The binder, an antibody Fv, covers a patch of helices and loops on a bacterial antitoxin SocA-like Panacea domain-containing protein. This surface mixes lysines and arginines with aromatic, aliphatic and polar side chains.

Target sequence: MTARPIQIAEYILSECKKRWPEQAVSTMKLQKLLYYAQAWSLVWDSTELFEEDFQAWANGPVLPELYQMHRGRYKVDDQWAAAHREASGFPPFIPSTEQGETLDSVIEFYGPRSAQWLSDLTHKEQPWIEARRDCGPLERSNEVITKDSMYEYYDSLA

Starting binder: VH: QVQLVQSGAEVKKPGSSVKVSCKASGGSIRDYLYSWVRQAPGQGLEWMGGIILADDWTNYAQKFQGRVTITADESTSTAYMELSSLRSEDTAVYYCARDSGDDDDEDDPLIPGLAIWGQGTTVTVSS VL: QSALTQPASVSASPGQSITISCTGTSSDVDLIDDVSWYQQHPGKAPKLLIFDVSKRPSGVSHRFSGSKSGNTASLTISGLQAEDEADYYCSSPYGFEYWVFGTGTKVTVL

Folding the sequences together gives this model.
Amino acid sequence: MTARPIQIAEYILSECKKRWPEQAVSTMKLQKLLYYAQAWSLVWDSTELFEEDFQAWANGPVLPELYQMHRGRYKVDDQWAAAHREASGFPPFIPSTEQGETLDSVIEFYGPRSAQWLSDLTHKEQPWIEARRDCGPLERSNEVITKDSMYEYYDSLA
Amino acid sequence: QVQLVQSGAEVKKPGSSVKVSCKASGGSIRDYLYSWVRQAPGQGLEWMGGIILADDWTNYAQKFQGRVTITADESTSTAYMELSSLRSEDTAVYYCARDSGDDDDEDDPLIPGLAIWGQGTTVTVSS
Amino acid sequence: QSALTQPASVSASPGQSITISCTGTSSDVDLIDDVSWYQQHPGKAPKLLIFDVSKRPSGVSHRFSGSKSGNTASLTISGLQAEDEADYYCSSPYGFEYWVFGTGTKVTVL
Repeated sequence: MTARPIQIAEYILSECKKRWPEQAVSTMKLQKLLYYAQAWSLVWDSTELFEEDFQAWANGPVLPELYQMHRGRYKVDDQWAAAHREASGFPPFIPSTEQGETLDSVIEFYGPRSAQWLSDLTHKEQPWIEARRDCGPLERSNEVITKDSMYEYYDSLA
Repeated sequence: QVQLVQSGAEVKKPGSSVKVSCKASGGSIRDYLYSWVRQAPGQGLEWMGGIILADDWTNYAQKFQGRVTITADESTSTAYMELSSLRSEDTAVYYCARDSGDDDDEDDPLIPGLAIWGQGTTVTVSS
Repeated sequence: QSALTQPASVSASPGQSITISCTGTSSDVDLIDDVSWYQQHPGKAPKLLIFDVSKRPSGVSHRFSGSKSGNTASLTISGLQAEDEADYYCSSPYGFEYWVFGTGTKVTVL
């Protein structure tokens, strides 16, 4: 059974707090970390972390349902995520060994980067570019970034 | 109580640039969204862009892309907005504003809204 | 991208109540859920009156109230006073990137 984005968000935020207790995680950064967590789970673990699809927003990939949960906030932490997870009735995410290794690698590589650095990186990568093919650079779009597009691109980097 | 104090009025020629400063006294500049909002004579409010220094986040309204640069200096608690290639239509009052923000109070949600405003800086572009 | 639309002007006599509407267009982002309201007197910086649709910052009169219904947020000024003559703007965050201000409403006290 796949998890929900809020369960993965709580795990990522908790792990970021352990590694960098003095750093807040912006809502934009959380969205990008979830994007790369899903991408590398598809490639390294051959499975999705969650069923929900990212949309190709101007500042990079975004999960709209998660956006609604952090709406009006610029930064979040694991307590925020736990409250939303509990309110939705979901248990804490417990990664398998393989999932834990994948998430550790994603957090280690991407976690120290700024939200803007991560956003700029997604703008250079095919999954976002292809979903934006009919859009101006700042034009609003809710086009889906498919899991197949993500797998194809990130597998080519592995 | 945080106060935002902006640099003084400027008179500029078309084609030049202007850089307006916004000093935050009594608080950190790092963790809040600092926005720049302008208002041409007799017109409404227009968001130009903003910066969250802690997140290395900067974004600009489409109208100003390529002409505006927003920066911040944590050591002086000062935000800056630079607008280049000035035209007469850029004659306006330029405000900096900070959101109500999260003040490290983990019990309260972030409350959106531009709660704290500088006094405004008049920029006049005349040929 | 969609603007928040407000009436250009509203007028009433002292003691009356007025309502200023702020209407979004598409619900893709639902701009009215995080609406704030600002009052601006001539020559002055805007002042935050209402945030999160209906909440008042400390020091703002209870004569100002906010609400929403459907795709429209509203600011109500009850017991209109001469000092309420000003321009009023609604605003909402837009994704991660910027604030959108409404078109503005001039309130005239007759």

Binder residues carry H: for the heavy chain or L: for the light chain and are numbered sequentially along each; target residues have no prefix. Nothing here is measured: all structures and effects on binding are computed. Each variant is compared with its parent, the best design so far.

The first variant combines H:P112N in CDR-H3 with L:E97P in CDR-L3. The starting binder has no reliable pose, so neither old residue has known partners. The predicted binding outlook is negative. The variant cannot be placed reliably either, leaving no contacts to explain the result.

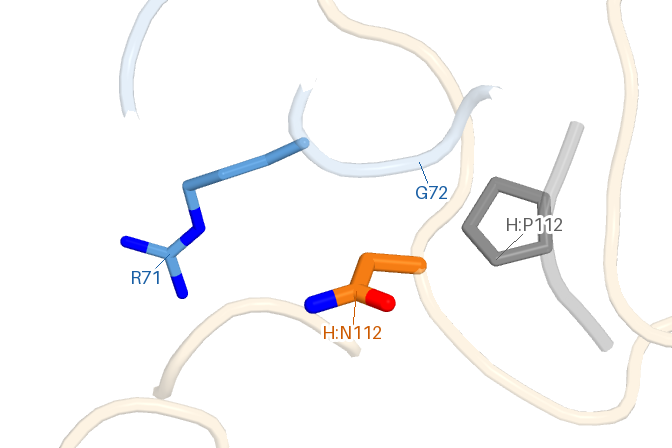
H:P112N near target R71 and G72, with the old side chain in gray, the new one in orange and the target's residues in blue. Dashes in these pictures mark polar contacts in a single prediction; the text counts only contacts that most of the models share.

L:E97A trims the same CDR-L3 glutamate, still without assignable contacts, to a methyl group. Predicted affinity stands above that of the parent, and the mutation is kept. The binder now adopts a defined pose, yet the alanine makes no consistent target contact, so its benefit may be indirect.

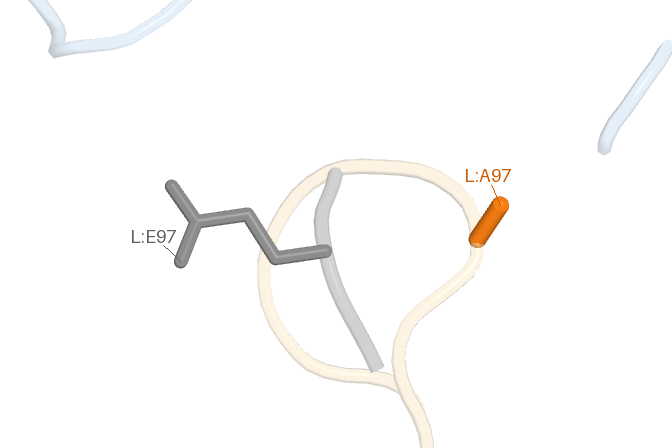
L:E97A, with the old binder superposed on the new pose and no target residue near enough to draw.

In CDR-H2, H:D55E is paired with H:W57N. The aspartate hydrogen-bonds to S26, rests against A115 and shares a main-chain hydrogen bond with Q116; the tryptophan lies against M28 and Q116. With both introduced, predicted affinity falls. The pose becomes uncertain. Asparagine probably cannot replace the broad indole surface, although neither mutation is tested alone.

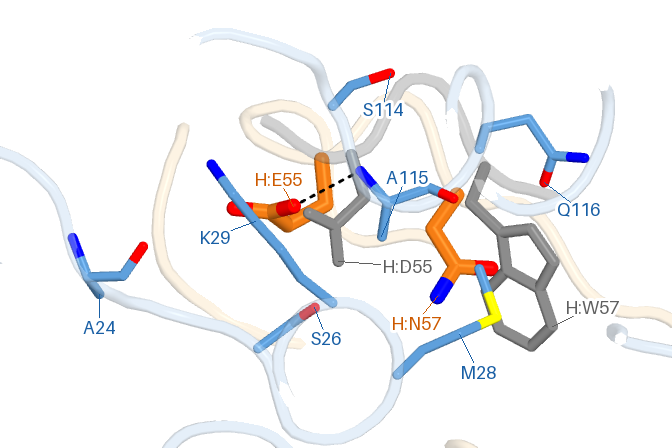
H:D55E and H:W57N among target S26, M28, K29, A115 and Q116.

H:I52E changes a CDR-H2 isoleucine that packs against Y74, while L:D33P changes a CDR-L1 aspartate that grazes Q68. For the binder carrying them, the modelled association is disfavored relative to the parent. No dependable pose remains. A charge at a packing position could be costly, as could proline's constraint on the loop.

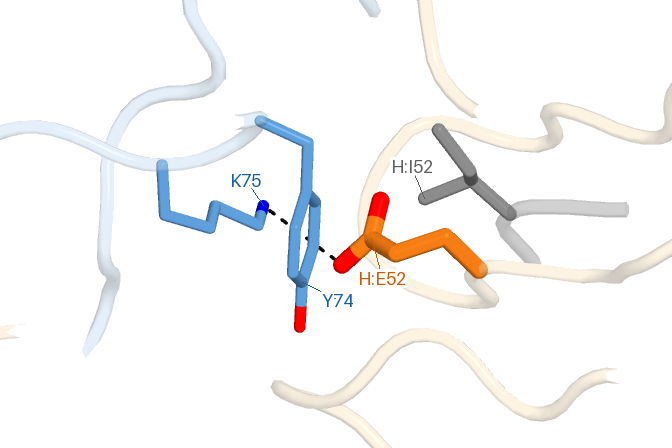
H:I52E beside target Y74 and K75.

The next variant carries H:D31F, H:L110F and H:P112V. In CDR-H1, H:D31 brushes Y74 and K75; in CDR-H3, H:L110 contacts Y74 and H:P112 contacts G72. The computed outlook for binding is unfavorable. The binder loses its defined placement, so the cause is unclear, but added hydrophobic bulk alone does not appear sufficient here.

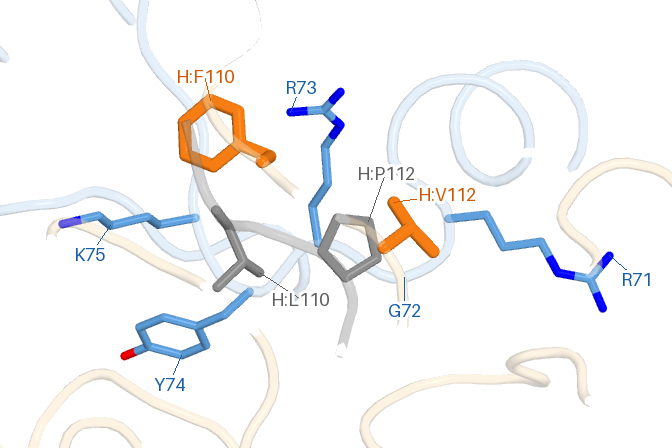
H:L110F and H:P112V along the target loop from R71 to K75.

H:D31L alters only the aspartate at the edge of Y74 and K75. Expected affinity stands below the parent's, and the pose is again unresolved. Both hydrophobic replacements at this position occur in weaker-ranked designs, suggesting that a carboxylate near K75 matters despite its light contact.

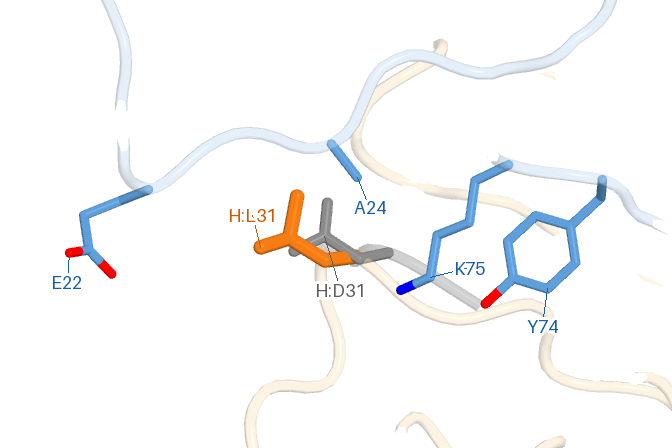
H:D31L near target E22, A24, Y74 and K75.

H:D99I and H:P109Q change CDR-H3 residues that skim Y74 and R73, respectively. With the pair in place, predicted affinity drops. The isoleucine packs against Y74 and the glutamine still only skims R73, but L:S92 and the L:P93 backbone lose their hydrogen bonds to R71. The local gain seems not to repay that loss in the other chain.

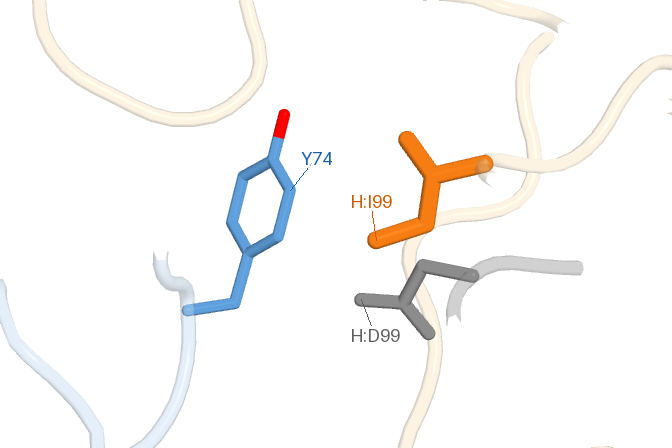
H:D99I beside target Y74.

L:D33T replaces the aspartate grazing Q68, and L:F96I replaces a CDR-L3 phenylalanine nestled among T27, M28, Q31, V62 and H70. Association is predicted to be strongly disfavored, and no trustworthy pose is found. Isoleucine may give up the ring's packing without offering anything in exchange, though the loss of L:D33 could also contribute.

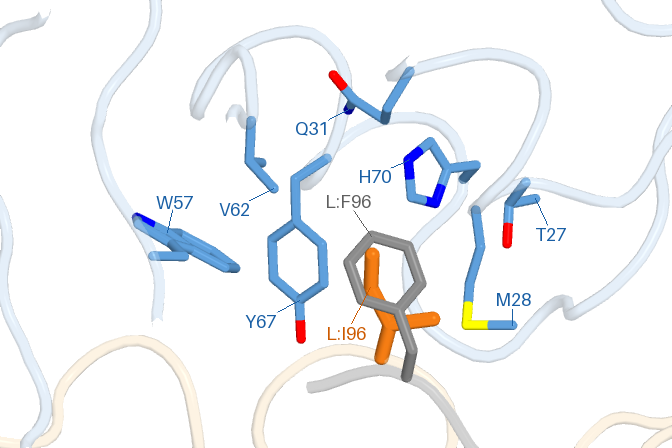
L:F96I among target T27, M28, Q31, W57, V62, Y67 and H70.

H:Y32Q removes a CDR-H1 ring that makes only glancing contact with Y74. The predicted outlook is roughly neutral, and the parent is retained. The glutamine has no stable partner, and a salt bridge from L:D28 to R140 disappears. Neither the ring nor that bridge appears to contribute much.

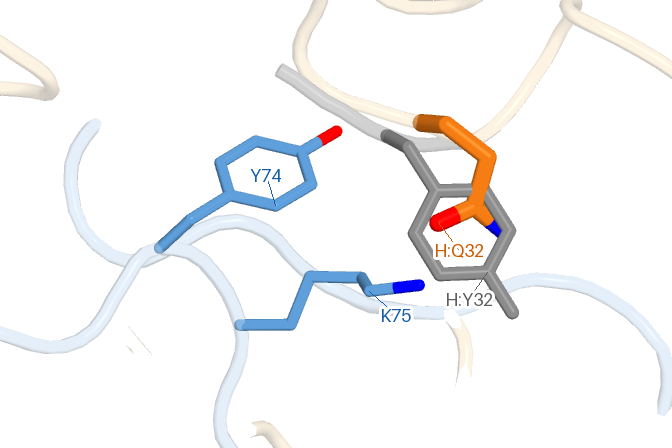
H:Y32Q near target Y74 and K75.

L:D30K and L:Y94D come together. The CDR-L1 aspartate hydrogen-bonds through its backbone to R71, and the CDR-L3 tyrosine both packs against and hydrogen-bonds to R140. Modelled affinity stands below that of the parent. L:D94 forms a salt bridge with R140 and L:F96 gains contact with Y67, but L:K30 disengages and the L:D28 bridge is lost. A lysine is plausibly unwelcome so near target arginines.

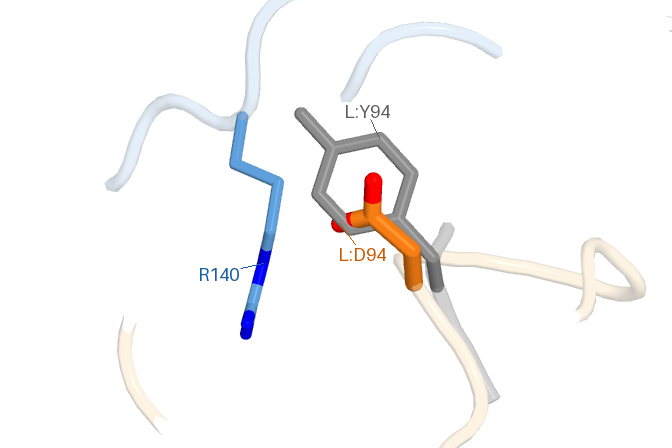
L:Y94D beside target R140, with the old binder superposed on the new pose.

H:L33Y enlarges a CDR-H1 leucine with no lasting target contact, while L:F96E puts an acid in place of the ring among T27, M28, Q31, V62 and H70. With these mutations, predicted affinity rises, and both carry forward. H:Y33 packs against Y74. L:E96 lies along M28, W57 and V62 and forms a salt bridge with K32. CDR-H2 adds contacts with A115 and S119, while the bridge from L:D28 to R140 breaks. Glutamate may suit this pocket because, unlike isoleucine, it can pair with the lysine, though the credit cannot be divided between the mutations.

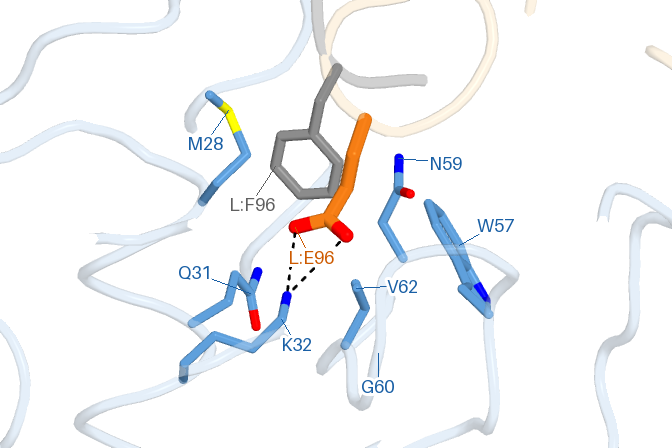
L:F96E among target M28, Q31, K32, W57 and V62.

H:I52M, H:D55E and L:P93T are made together. The isoleucine now only brushes M28 and Y74, the aspartate is hydrogen-bonded to S26 and the S114–Q116 stretch, and the CDR-L3 proline sits against R71 and G72, its backbone bonded to R71. Predicted association is favored, making this variant the parent. H:M52 reaches S26 and K75. H:E55 adds packing against S26 and K29 and a hydrogen bond to the S26 backbone. L:T93 adds hydrogen bonds to Y67, R71 and the G72 backbone. Longer side chains and a new hydroxyl seem to outweigh contacts lost at N59, S119 and L138. The reappearance of H:D55E also casts suspicion on its earlier companion, H:W57N.

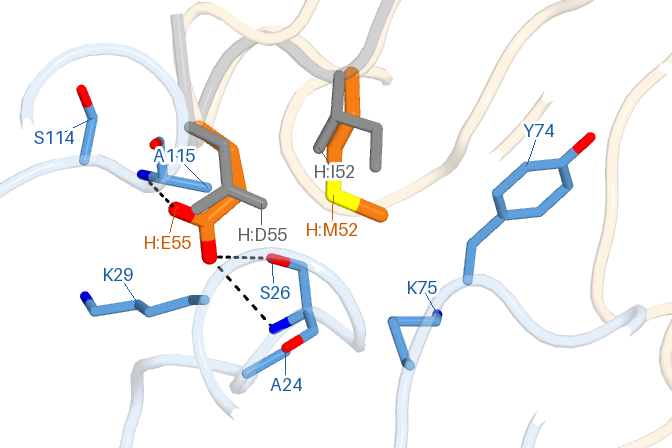
H:D55E and H:I52M near target S26, K29, Y74, K75, S114 and A115.

H:G101D adds an acid to CDR-H3, where the glycine has no regular partner. The computed binding outlook is positive, and the mutation is kept. The aspartate only just reaches K75, and H:D56 loses a hydrogen bond to S114. Attraction to the lysine, which needs no tight packing, is a likely explanation.

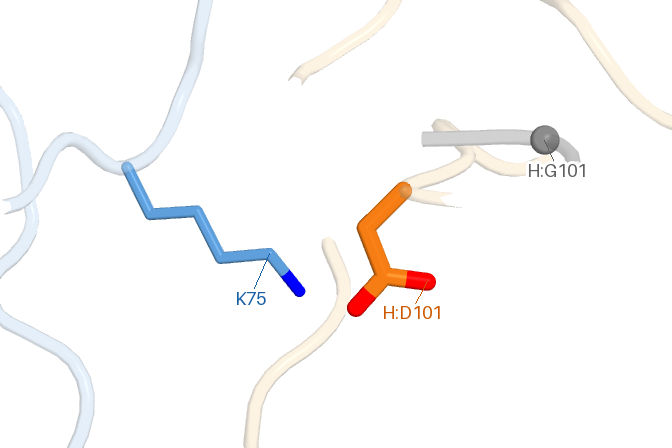
H:G101D near target K75, with the old binder superposed on the new pose.

H:E55D and H:D56E exchange neighboring acids in CDR-H2. The glutamate engages S26, K29, A115 and Q116, and the aspartate leans on S114. Predicted affinity stands far below the parent's. H:E56 gains a hydrogen bond to S114, but H:D55 no longer reaches K29 or bonds to the backbones of S26 and A115. H:W57 shifts from S26 and Y74 toward N59 and Q116, and L:D30 loses a salt bridge with R140. Net charge is unchanged, so the reach of each carboxylate probably matters.

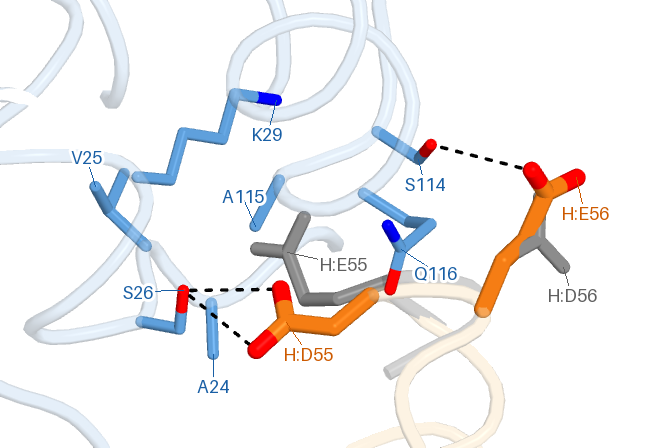
H:E55D and H:D56E near target S26, K29, S114, A115 and Q116.

H:L110Y replaces a leucine now resting on K75, and L:A97E restores the original glutamate where alanine grazes Y74. With both introduced, expected affinity rises, and the variant becomes the parent. H:Y110 packs against R73 and K75 and hydrogen-bonds to the Y74 backbone, while L:E97 contacts M28 and Y74. H:W57 moves toward N59, A115 and Q116, and H:E55 gives up its bond to the S26 backbone. Tyrosine offers a hydroxyl that the phenylalanine tried earlier lacks. The glutamate, once better removed, may fit now that its surroundings have changed.

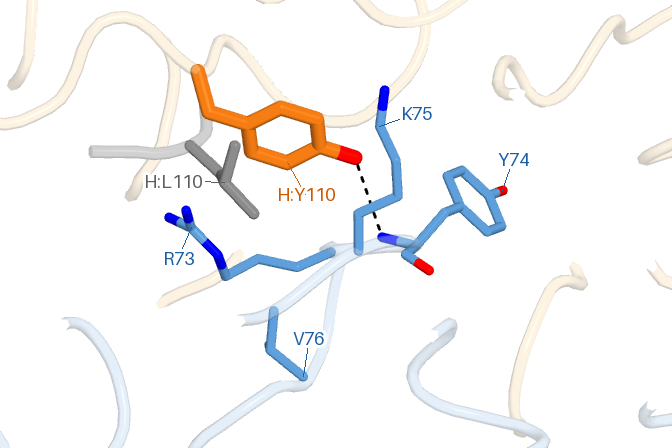
H:L110Y against target R73, Y74, K75 and V76.

H:Y110L, L:T93L and L:E97D alter the tyrosine spanning R73 to K75, the threonine hydrogen-bonded to R71, and the glutamate against M28 and Y74. The modelled association is disfavored relative to the parent. H:L110 touches only R73, L:L93 keeps only its backbone bond to R71, and L:D97 merely brushes N59 and Y74. H:P112 also leaves R73. Lost hydroxyls and a shorter acid could each contribute.

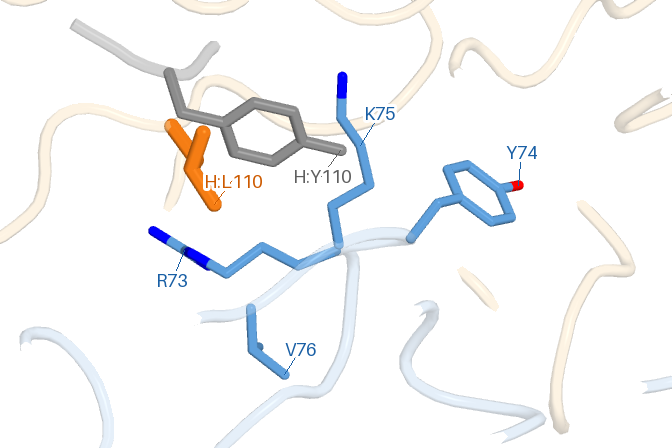
H:Y110L beside target R73, Y74, K75 and V76.

The best design is therefore the variant that introduces H:L110Y and L:A97E. It differs from the start by H:L33Y, H:I52M, H:D55E, H:G101D, H:L110Y, L:P93T and L:F96E, with L:E97 restored. Its predicted binding is far better than the starting binder's, and its interface is modelled with confidence.

Final binder: VH: QVQLVQSGAEVKKPGSSVKVSCKASGGSIRDYYYSWVRQAPGQGLEWMGGIMLAEDWTNYAQKFQGRVTITADESTSTAYMELSSLRSEDTAVYYCARDSDDDDDEDDPYIPGLAIWGQGTTVTVSS VL: QSALTQPASVSASPGQSITISCTGTSSDVDLIDDVSWYQQHPGKAPKLLIFDVSKRPSGVSHRFSGSKSGNTASLTISGLQAEDEADYYCSSTYGEEYWVFGTGTKVTVL

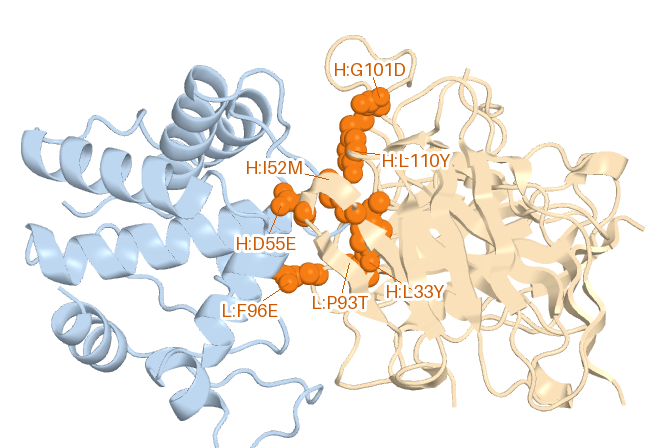
The whole final complex, with the target in pale blue, the binder in pale orange and side chains that differ from the start as orange spheres.

The predictions favor a binder that meets this target's basic residues with well-placed acids. In the final model, L:E96 pairs with K32, L:D34 with R71, H:D108 with R73 and H:D101 with K75, near which H:D31 is also best retained. The R71–K75 loop further suits side chains that pack or offer a hydroxyl: tyrosines at H:33 and H:110, methionine at H:52 and threonine at L:93. In CDR-H2, the models favor a long acid at H:55, reaching S26, K29 and A115, beside a tryptophan at H:57 that covers M28, N59 and the A115–S119 helix. L:97 depends on context, with glutamate fitting against M28 and Y74 in the final setting.

The clearest change to avoid is a hydrophobic replacement of H:D31. Predictions for combined mutations also argue against shortening H:E55, shrinking H:W57, putting lysine at L:30 or isoleucine at L:96, and sacrificing hydrogen bonds to R71 for a little more packing elsewhere.